# Fitting a minibinder to a Microbulbifer helix-turn-helix protein

A tryptophan, with its broad aromatic ring, is the most distinctive residue of this binding site. It belongs to our target, a helix-turn-helix domain protein from Microbulbifer, and shares the site with other hydrophobic side chains, a histidine and loops rich in polar groups. Every structure and every effect on binding described here is a computed estimate, presumably reasonable but not measured.

The target sequence: MRNAGEKVRFATSEVSSGHPCGTKGGMPDIHKKRDFMNEALTSQLNPTICRRMLIAHLIETLPKPNNPALEEATGWPRRTVQDVIAKGLPGHGTQVNFVQEGVRNNDGYYELQDWGSFDRDWVRNHLAEICQVLDVTLE

The starting design, a 72-residue minibinder: SAELELFIRMLLRLLKKVFPEDEFEELRKLIESSESMRSAYKIAAAAAAKVDKETYNLITNLYDIFIKDDDQ

Predicted structure:
Amino acid sequence: MRNAGEKVRFATSEVSSGHPCGTKGGMPDIHKKRDFMNEALTSQLNPTICRRMLIAHLIETLPKPNNPALEEATGWPRRTVQDVIAKGLPGHGTQVNFVQEGVRNNDGYYELQDWGSFDRDWVRNHLAEICQVLDVTLE
Amino acid sequence: SAELELFIRMLLRLLKKVFPEDEFEELRKLIESSESMRSAYKIAAAAAAKVDKETYNLITNLYDIFIKDDDQ
């Protein structure tokens, strides 16, 4: 990446690890992987999309996903979880149904009927990055 | 980049639903060769505008989400 103007269009101030250019500063960081360099920052996944992908993933993988289970898994408020399901996912063609169990179980569970424009396997393969963007730790 | 790859994958899945297989394959080649989200968006939106207004709106809304810092 030698296009200095293009390599980093983010507001990530070049605090340190600059880049091909200012990466050094001494020890960029022991860890050494220059992976978290500014290039990665210009490719950071959009948090809004990440929240939607994560909820879709959890609905597919949790045994009986309901609002409490999703809130516990993500650490998010109920309104945030509900908004992803009711307002966010439908815009991507993602279909989530609620299956009611019993006569007055207000506790049915969600079923993911269609991933829509999200790619199930891609999400699974990038789950660690998605969670990192969202500051979520899954158990 | 992972963000560009994700955006392109989502565009293609939206387009796949409204184009016949042969036309979709041509679109896929063009979109996958894009080097930026803006280039991929322009191709996908122009194609969708010719065939399905709802898909065009979905693509445009998706792009708006990706280029914003937050949900705002």

The binder meets the target with helices 1 and 4. On helix 1, Leu6 rests against the target's Leu45, Met53 and Trp122, while Met10 lies against its His92, Ser117 and Phe118. Binder Arg9 pairs with target Asp119, and binder Arg13 hydrogen-bonds to the neighbouring target backbone. On helix 4, Ile65 and Phe66 cover the target's Ile49. Each variant is made from the best design so far, the baseline, and compared with it.

## 1. Leu62Ile

Q: Relative to the baseline, is the Leu62Ile variant a tighter or a looser binder?

A: Tighter, by prediction. On helix 4, Leu62 only grazes the target's Ile49 and His92, whereas isoleucine settles against His92. The binder repositions, its Lys17 forms a salt bridge with target Asp114, and its Leu58 meets target His92 and Gly93. Isoleucine branches closer to the backbone than leucine, which may let the helix seat better. The edit joins the baseline.

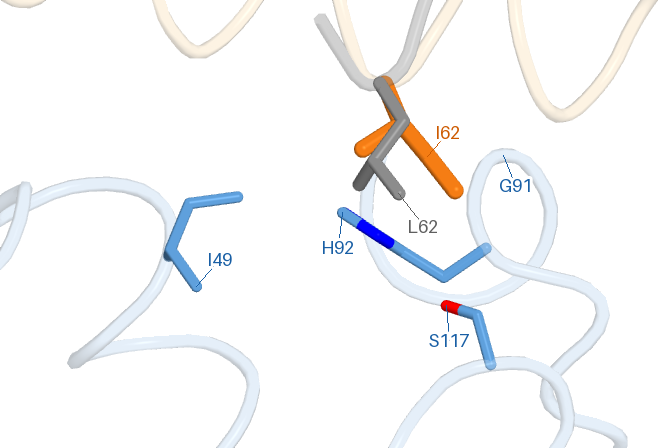
Leu62Ile, with the old side chain in gray, the new one in orange, and target Ile49, Gly91, His92 and Ser117 in blue. Each close-up shows one of several predicted models, with close polar atoms joined by dashes; only those that persist from model to model count as bonds in the text.

## 2. Asp69Phe

Q: Will the target be bound less tightly after Asp69Phe?

A: No, about equally tightly, as modelled. Asp69 lies in a binder loop with no lasting partner, and phenylalanine reaches the target's Asn46 and Pro47. A ring laid on this loop may bury too little surface to matter. The baseline keeps aspartate.

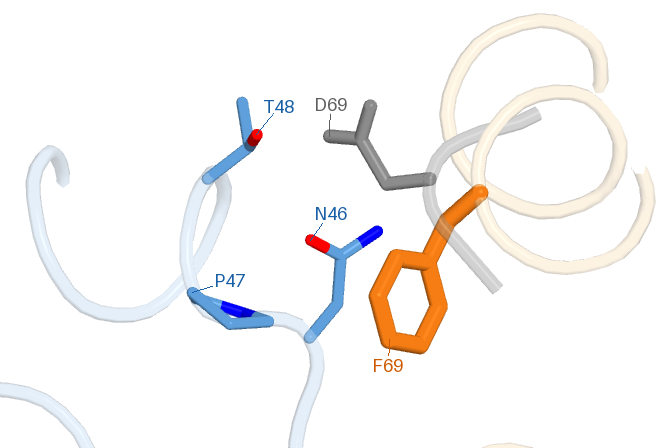
Asp69Phe with target Asn46, Pro47 and Thr48.

## 3. Leu6Met

Q: How does Leu6Met change affinity for the target?

A: It probably lowers it, the prediction says. In this baseline, Leu6 on helix 1 touches the target's Met53 and Trp122. Methionine keeps both and adds target Leu45, while binder Asp69 gains a hydrogen bond to target Asn46. These contacts do not explain the loss, though holding methionine's flexible chain still may carry a cost. Leucine stays.

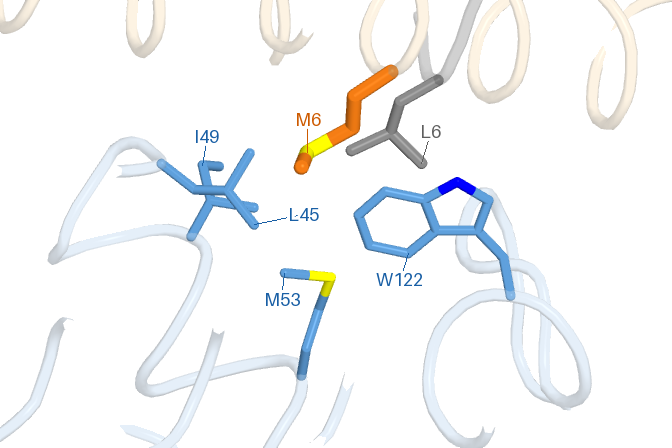
Leu6Met with target Leu45, Ile49, Met53 and Trp122.

## 4. Ile65Asp

Q: Could you say whether Ile65Asp is a favourable change for binding?

A: Yes, it is predicted to be favourable. Ile65, on helix 4, leans on the target's Thr48 and Ile49. Aspartate instead forms a salt bridge with target Arg52 and a hydrogen bond to target His92, while its backbone bonds to target Asn46.

As the binder moves, its Glu3 and Asn61 lose hydrogen bonds to the target backbone at Asn46 and Gly91 respectively, and its Leu58 leaves Gly91. Giving the arginine and histidine a carboxylate partner seems to outweigh these losses. We carry Asp65 forward.

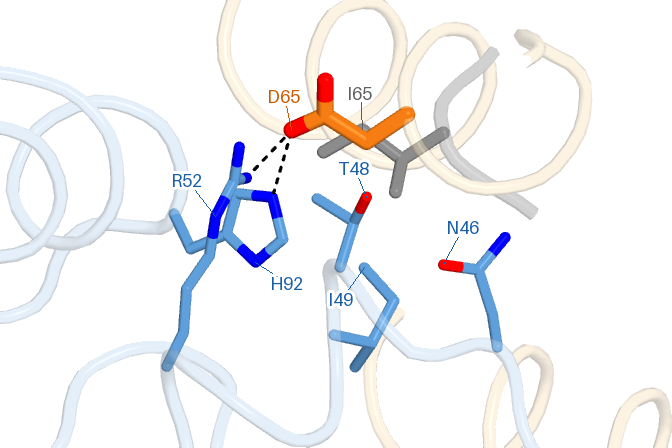
Ile65Asp with target Asn46, Thr48, Ile49, Arg52 and His92.

## 5. Glu5Ala

Q: Is the Glu5Ala variant a tighter or a looser binder than the baseline?

A: Neither; predicted affinity is about the same. Glu5, on helix 1, touches target Trp122 in the starting design but has no stable contact in this baseline. Alanine has none either, although the binder's placement changes. The early contact appears dispensable, and the edit is not kept.

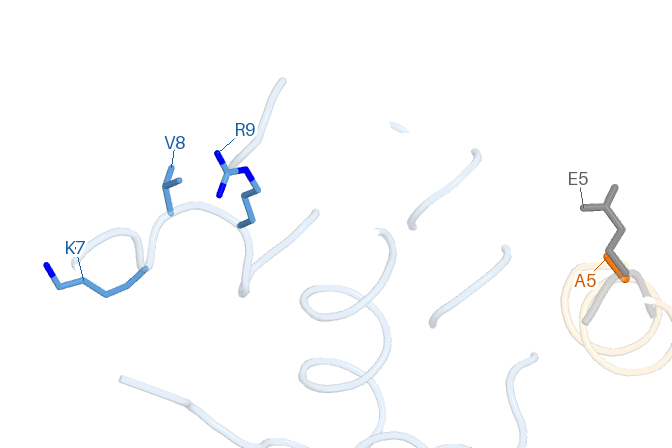
Glu5Ala with target Lys7, Val8 and Arg9.

## 6. Glu32Lys

Q: Will Glu32Lys loosen the binder's hold?

A: No, the computed hold is much the same. Neither side chain engages the target from this spot on helix 2, which probably explains why reversing the charge matters so little. Binder Ala2 picks up a contact with target Gln44, to no evident benefit. Glu32 remains.

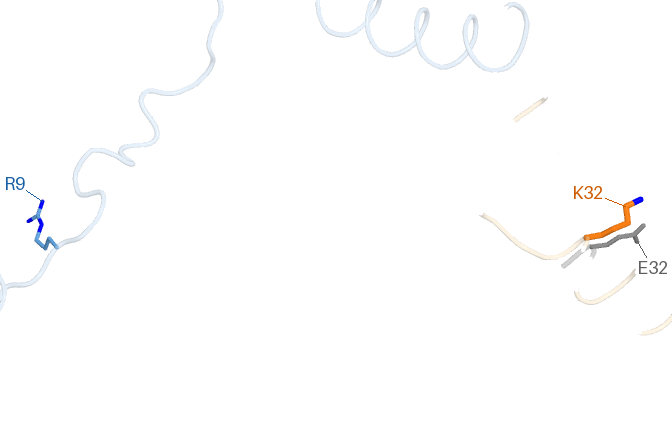
Glu32Lys with target Arg9.

## 7. Asp70Glu

Q: What does Asp70Glu do to affinity?

A: It probably leaves it unchanged, as modelled. Asp70, in the binder's tail, forms a salt bridge with target Arg51. With the longer glutamate, the binder shifts, the bridge disappears and the side chain merely brushes target Thr48. An ion pair on a loop may be worth little when water competes for both charges. We keep Asp70.

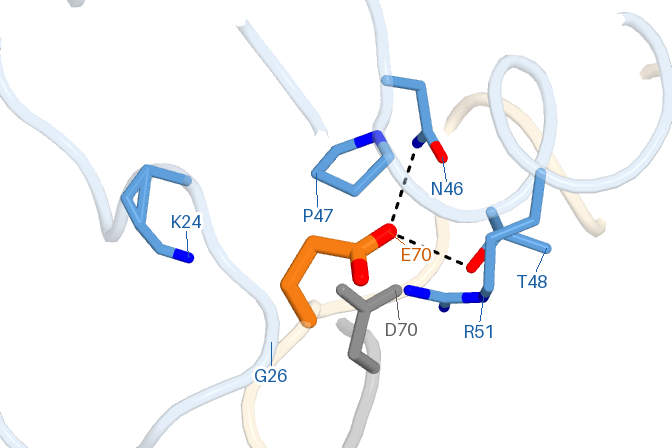
Asp70Glu, with the old binder laid onto the new pose, and target residues including Asn46, Pro47, Thr48 and Arg51.

## 8. Glu3Asn

Q: Would you call Glu3Asn a favourable change for binding?

A: Yes, the prediction favours it. Near the start of helix 1, Glu3 only skims the target loop from Gln44 to Asn46. Asparagine hydrogen-bonds to that loop's backbone at Gln44 and Asn46 and nestles against its Leu45 and Asn46. An amide can both donate and accept hydrogen bonds, so it plausibly suits exposed backbone better than a carboxylate, which only accepts.

The binder also resettles: its Leu58 and Asn61 regain their contacts with target Gly91, and its Asp65 presses against target His92. Asn3 enters the baseline.

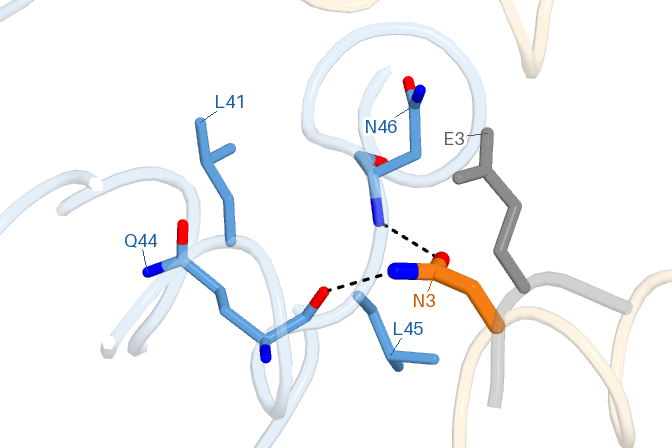
Glu3Asn with target Leu41, Gln44, Leu45 and Asn46.

## 9. Leu6Phe

Q: Compared with the baseline, is the Leu6Phe variant tighter or looser?

A: Much looser, by prediction. Leu6 now fits against the target's Leu45, Met53 and Trp122. Phenylalanine keeps Met53 and Trp122 but loses Leu45, and the binder is displaced. Its Asn3 stops resting on target Leu45 and Asn46 and loses the hydrogen bond to the Asn46 backbone. The ring is probably too bulky, prying the start of helix 1 away. Alongside the methionine result, this suggests that shape matters here as well as hydrophobicity. Leu6 is retained.

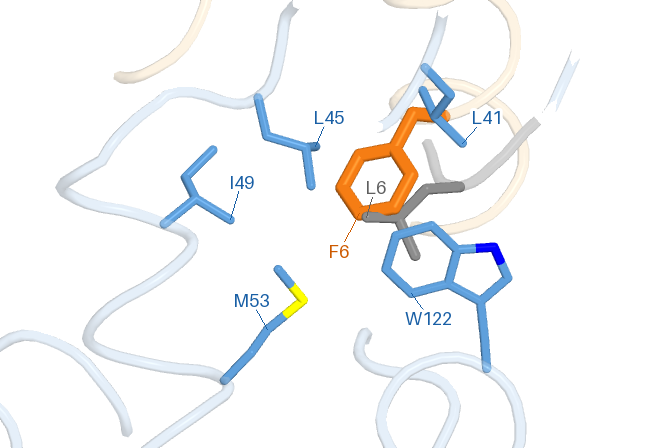
Leu6Phe with target Leu41, Leu45, Ile49, Met53 and Trp122.

## 10. Asp69Phe

Q: On the present baseline, will the target be bound less tightly after Asp69Phe?

A: No, binding is again expected to be about equal. The loop aspartate has no regular partner, and the ring once more lies against target Asn46 and Pro47. Added contact need not mean a better design, and the edit is set aside.

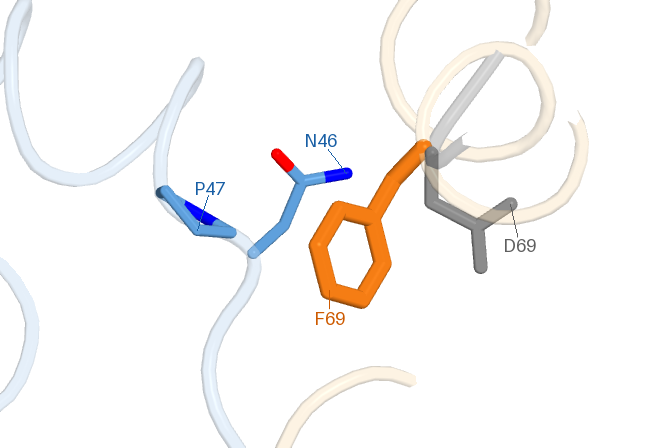
Asp69Phe with target Asn46 and Pro47.

## 11. Asn61Asp

Q: How does Asn61Asp change affinity?

A: Predicted affinity hardly moves. Asn61, on helix 4, hydrogen-bonds to the backbone of target Gly91, whereas aspartate, lacking the amide donor, scarcely reaches it. The binder shifts, its Met10 leaves target Ile49, and its Asp65 loses both its hydrogen bond and its close contact with target His92. None of these interactions seems essential. The baseline keeps Asn61.

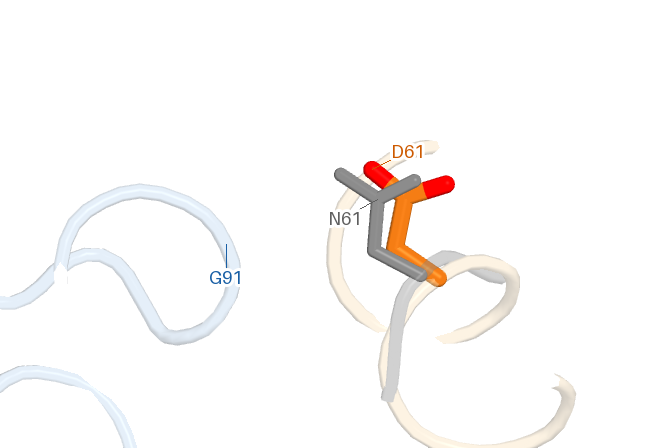
Asn61Asp with target Gly91.

## 12. Lys17Arg

Q: May I ask whether Lys17Arg is favourable for binding?

A: It is computed to be neutral. From helix 1, either residue forms a salt bridge with target Asp114. Arginine also touches target Gly116, while the binder adjusts and its Met10 loses target Ile49. Either positive side chain appears to serve, and lysine stays.

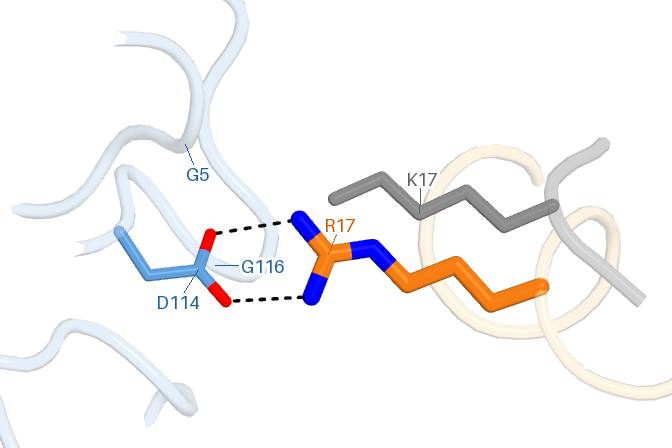
Lys17Arg with target Gly5, Asp114 and Gly116.

## 13. Asn3Tyr

Q: Does the Asn3Tyr variant bind more tightly or more loosely than the baseline?

A: More loosely, as modelled. Tyrosine lies against target Gln44 and Leu45 and hydrogen-bonds to target Asn46, but asparagine's bonds to the loop backbone are gone. Along helix 1, Leu6 loses target Leu45, Met10 loses target Ile49, and Arg13 loses its salt bridge with target Asp119, although Arg9 gains contact there. The large ring apparently cannot replace the small amide as an anchor. We keep Asn3.

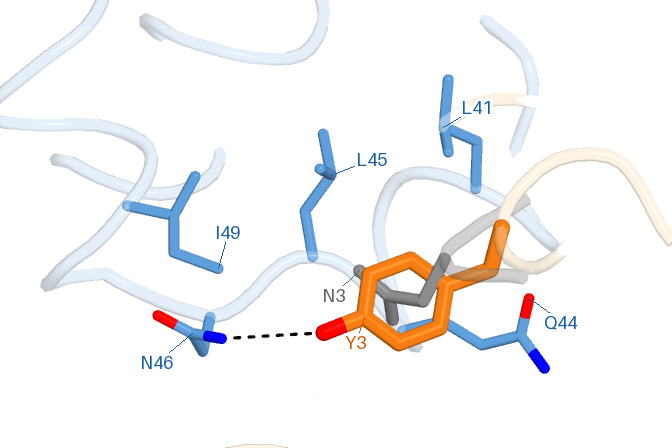
Asn3Tyr with target Leu41, Gln44, Leu45, Asn46 and Ile49.

## 14. Ala46Gly

Q: Will the target be held less tightly after Ala46Gly?

A: No, about as tightly, by prediction. Binder position 46 is on helix 3, where neither residue has a lasting contact with the target. Glycine generally destabilizes helices, but no penalty shows in this comparison. Alanine remains.

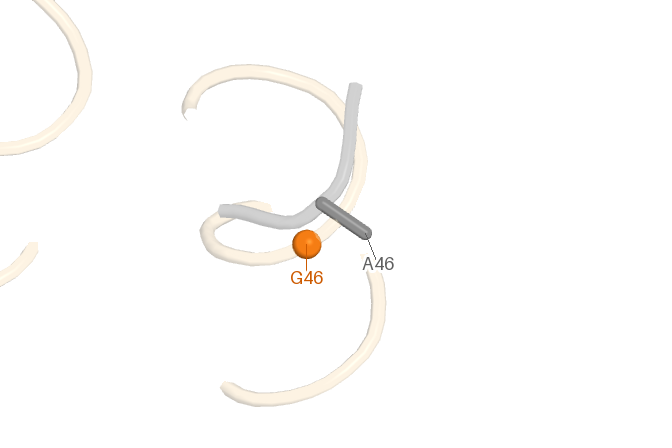
Ala46Gly, with no target residue close enough to be drawn.

## 15. Asp22Gly

Q: What effect does Asp22Gly have on affinity?

A: Probably none, according to the prediction. The binder sits differently, but neither aspartate nor glycine engages the target from this position on helix 2. The baseline is unchanged.

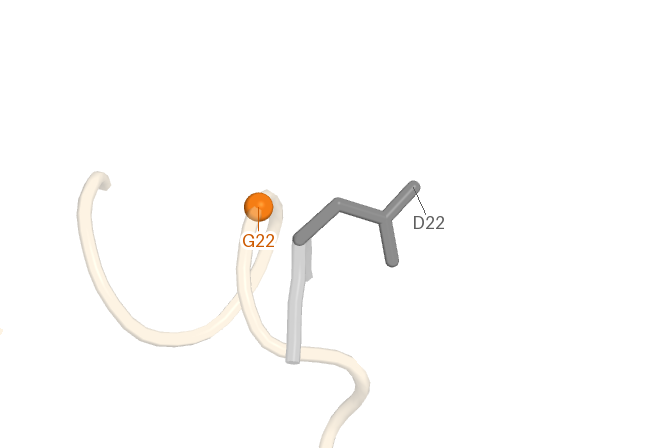
Asp22Gly, with no target residue near enough to appear.

## 16. Asn3Ala

Q: Could you say whether Asn3Ala favours binding?

A: No, it is predicted to be unfavourable. Alanine touches target Gln44 and bonds to it through the binder's backbone, but has no amide to grip the loop. The binder moves, gaining contacts from its Ala2, Arg9 and Asn61 to target Gln44, Asp119 and Gly91 respectively, while its Met10 loses target Ile49 and its Phe66 stops resting on target Asn46. Both a larger and a smaller replacement fall short, which points to asparagine's hydrogen bonds as the valuable feature. Asn3 stays.

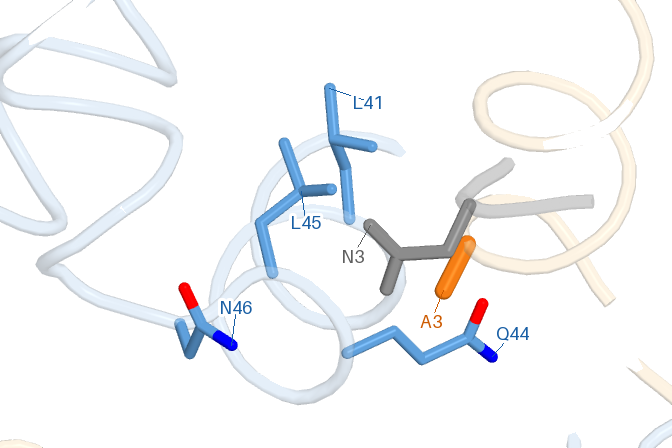
Asn3Ala with target Leu41, Gln44, Leu45 and Asn46.

## What this target wants

The best design combines Leu62Ile, Ile65Asp and Glu3Asn. It is predicted to bind far better than the starting design, and its interface is modelled with confidence.

Its sequence: SANLELFIRMLLRLLKKVFPEDEFEELRKLIESSESMRSAYKIAAAAAAKVDKETYNLITNIYDDFIKDDDQ

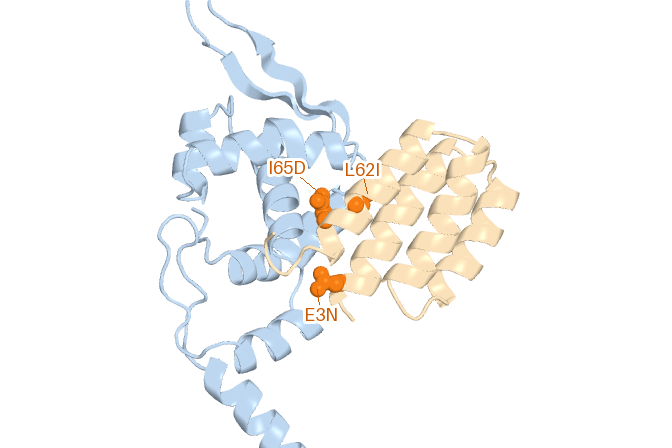
The final complex, with the target in pale blue, the binder in pale orange and the side chains that differ from the start as orange spheres.

On helix 1, the predictions favour asparagine at position 3, bonding to the target backbone at Gln44 and Asn46, and leucine at position 6, against target Leu45, Met53 and Trp122. Binder Met10 and Leu14 cover the region around target Ser117, and binder Arg9 and Arg13 pair with target Asp119, though these positions are untested. Position 17 accepts lysine or arginine opposite target Asp114.

On helix 4, they favour isoleucine at position 62, against target His92, and aspartate at position 65, facing target Arg52. Binder Leu58, Asn61 and Phe66 complete this face.

The predictions argue against flexible methionine and especially bulky phenylalanine at position 6, and against glutamate, tyrosine or alanine at position 3. The edits tried in the tail and on helices 2 and 3 make little difference. The modelled gains come where a side chain's shape or polarity matches the particular target groups it faces.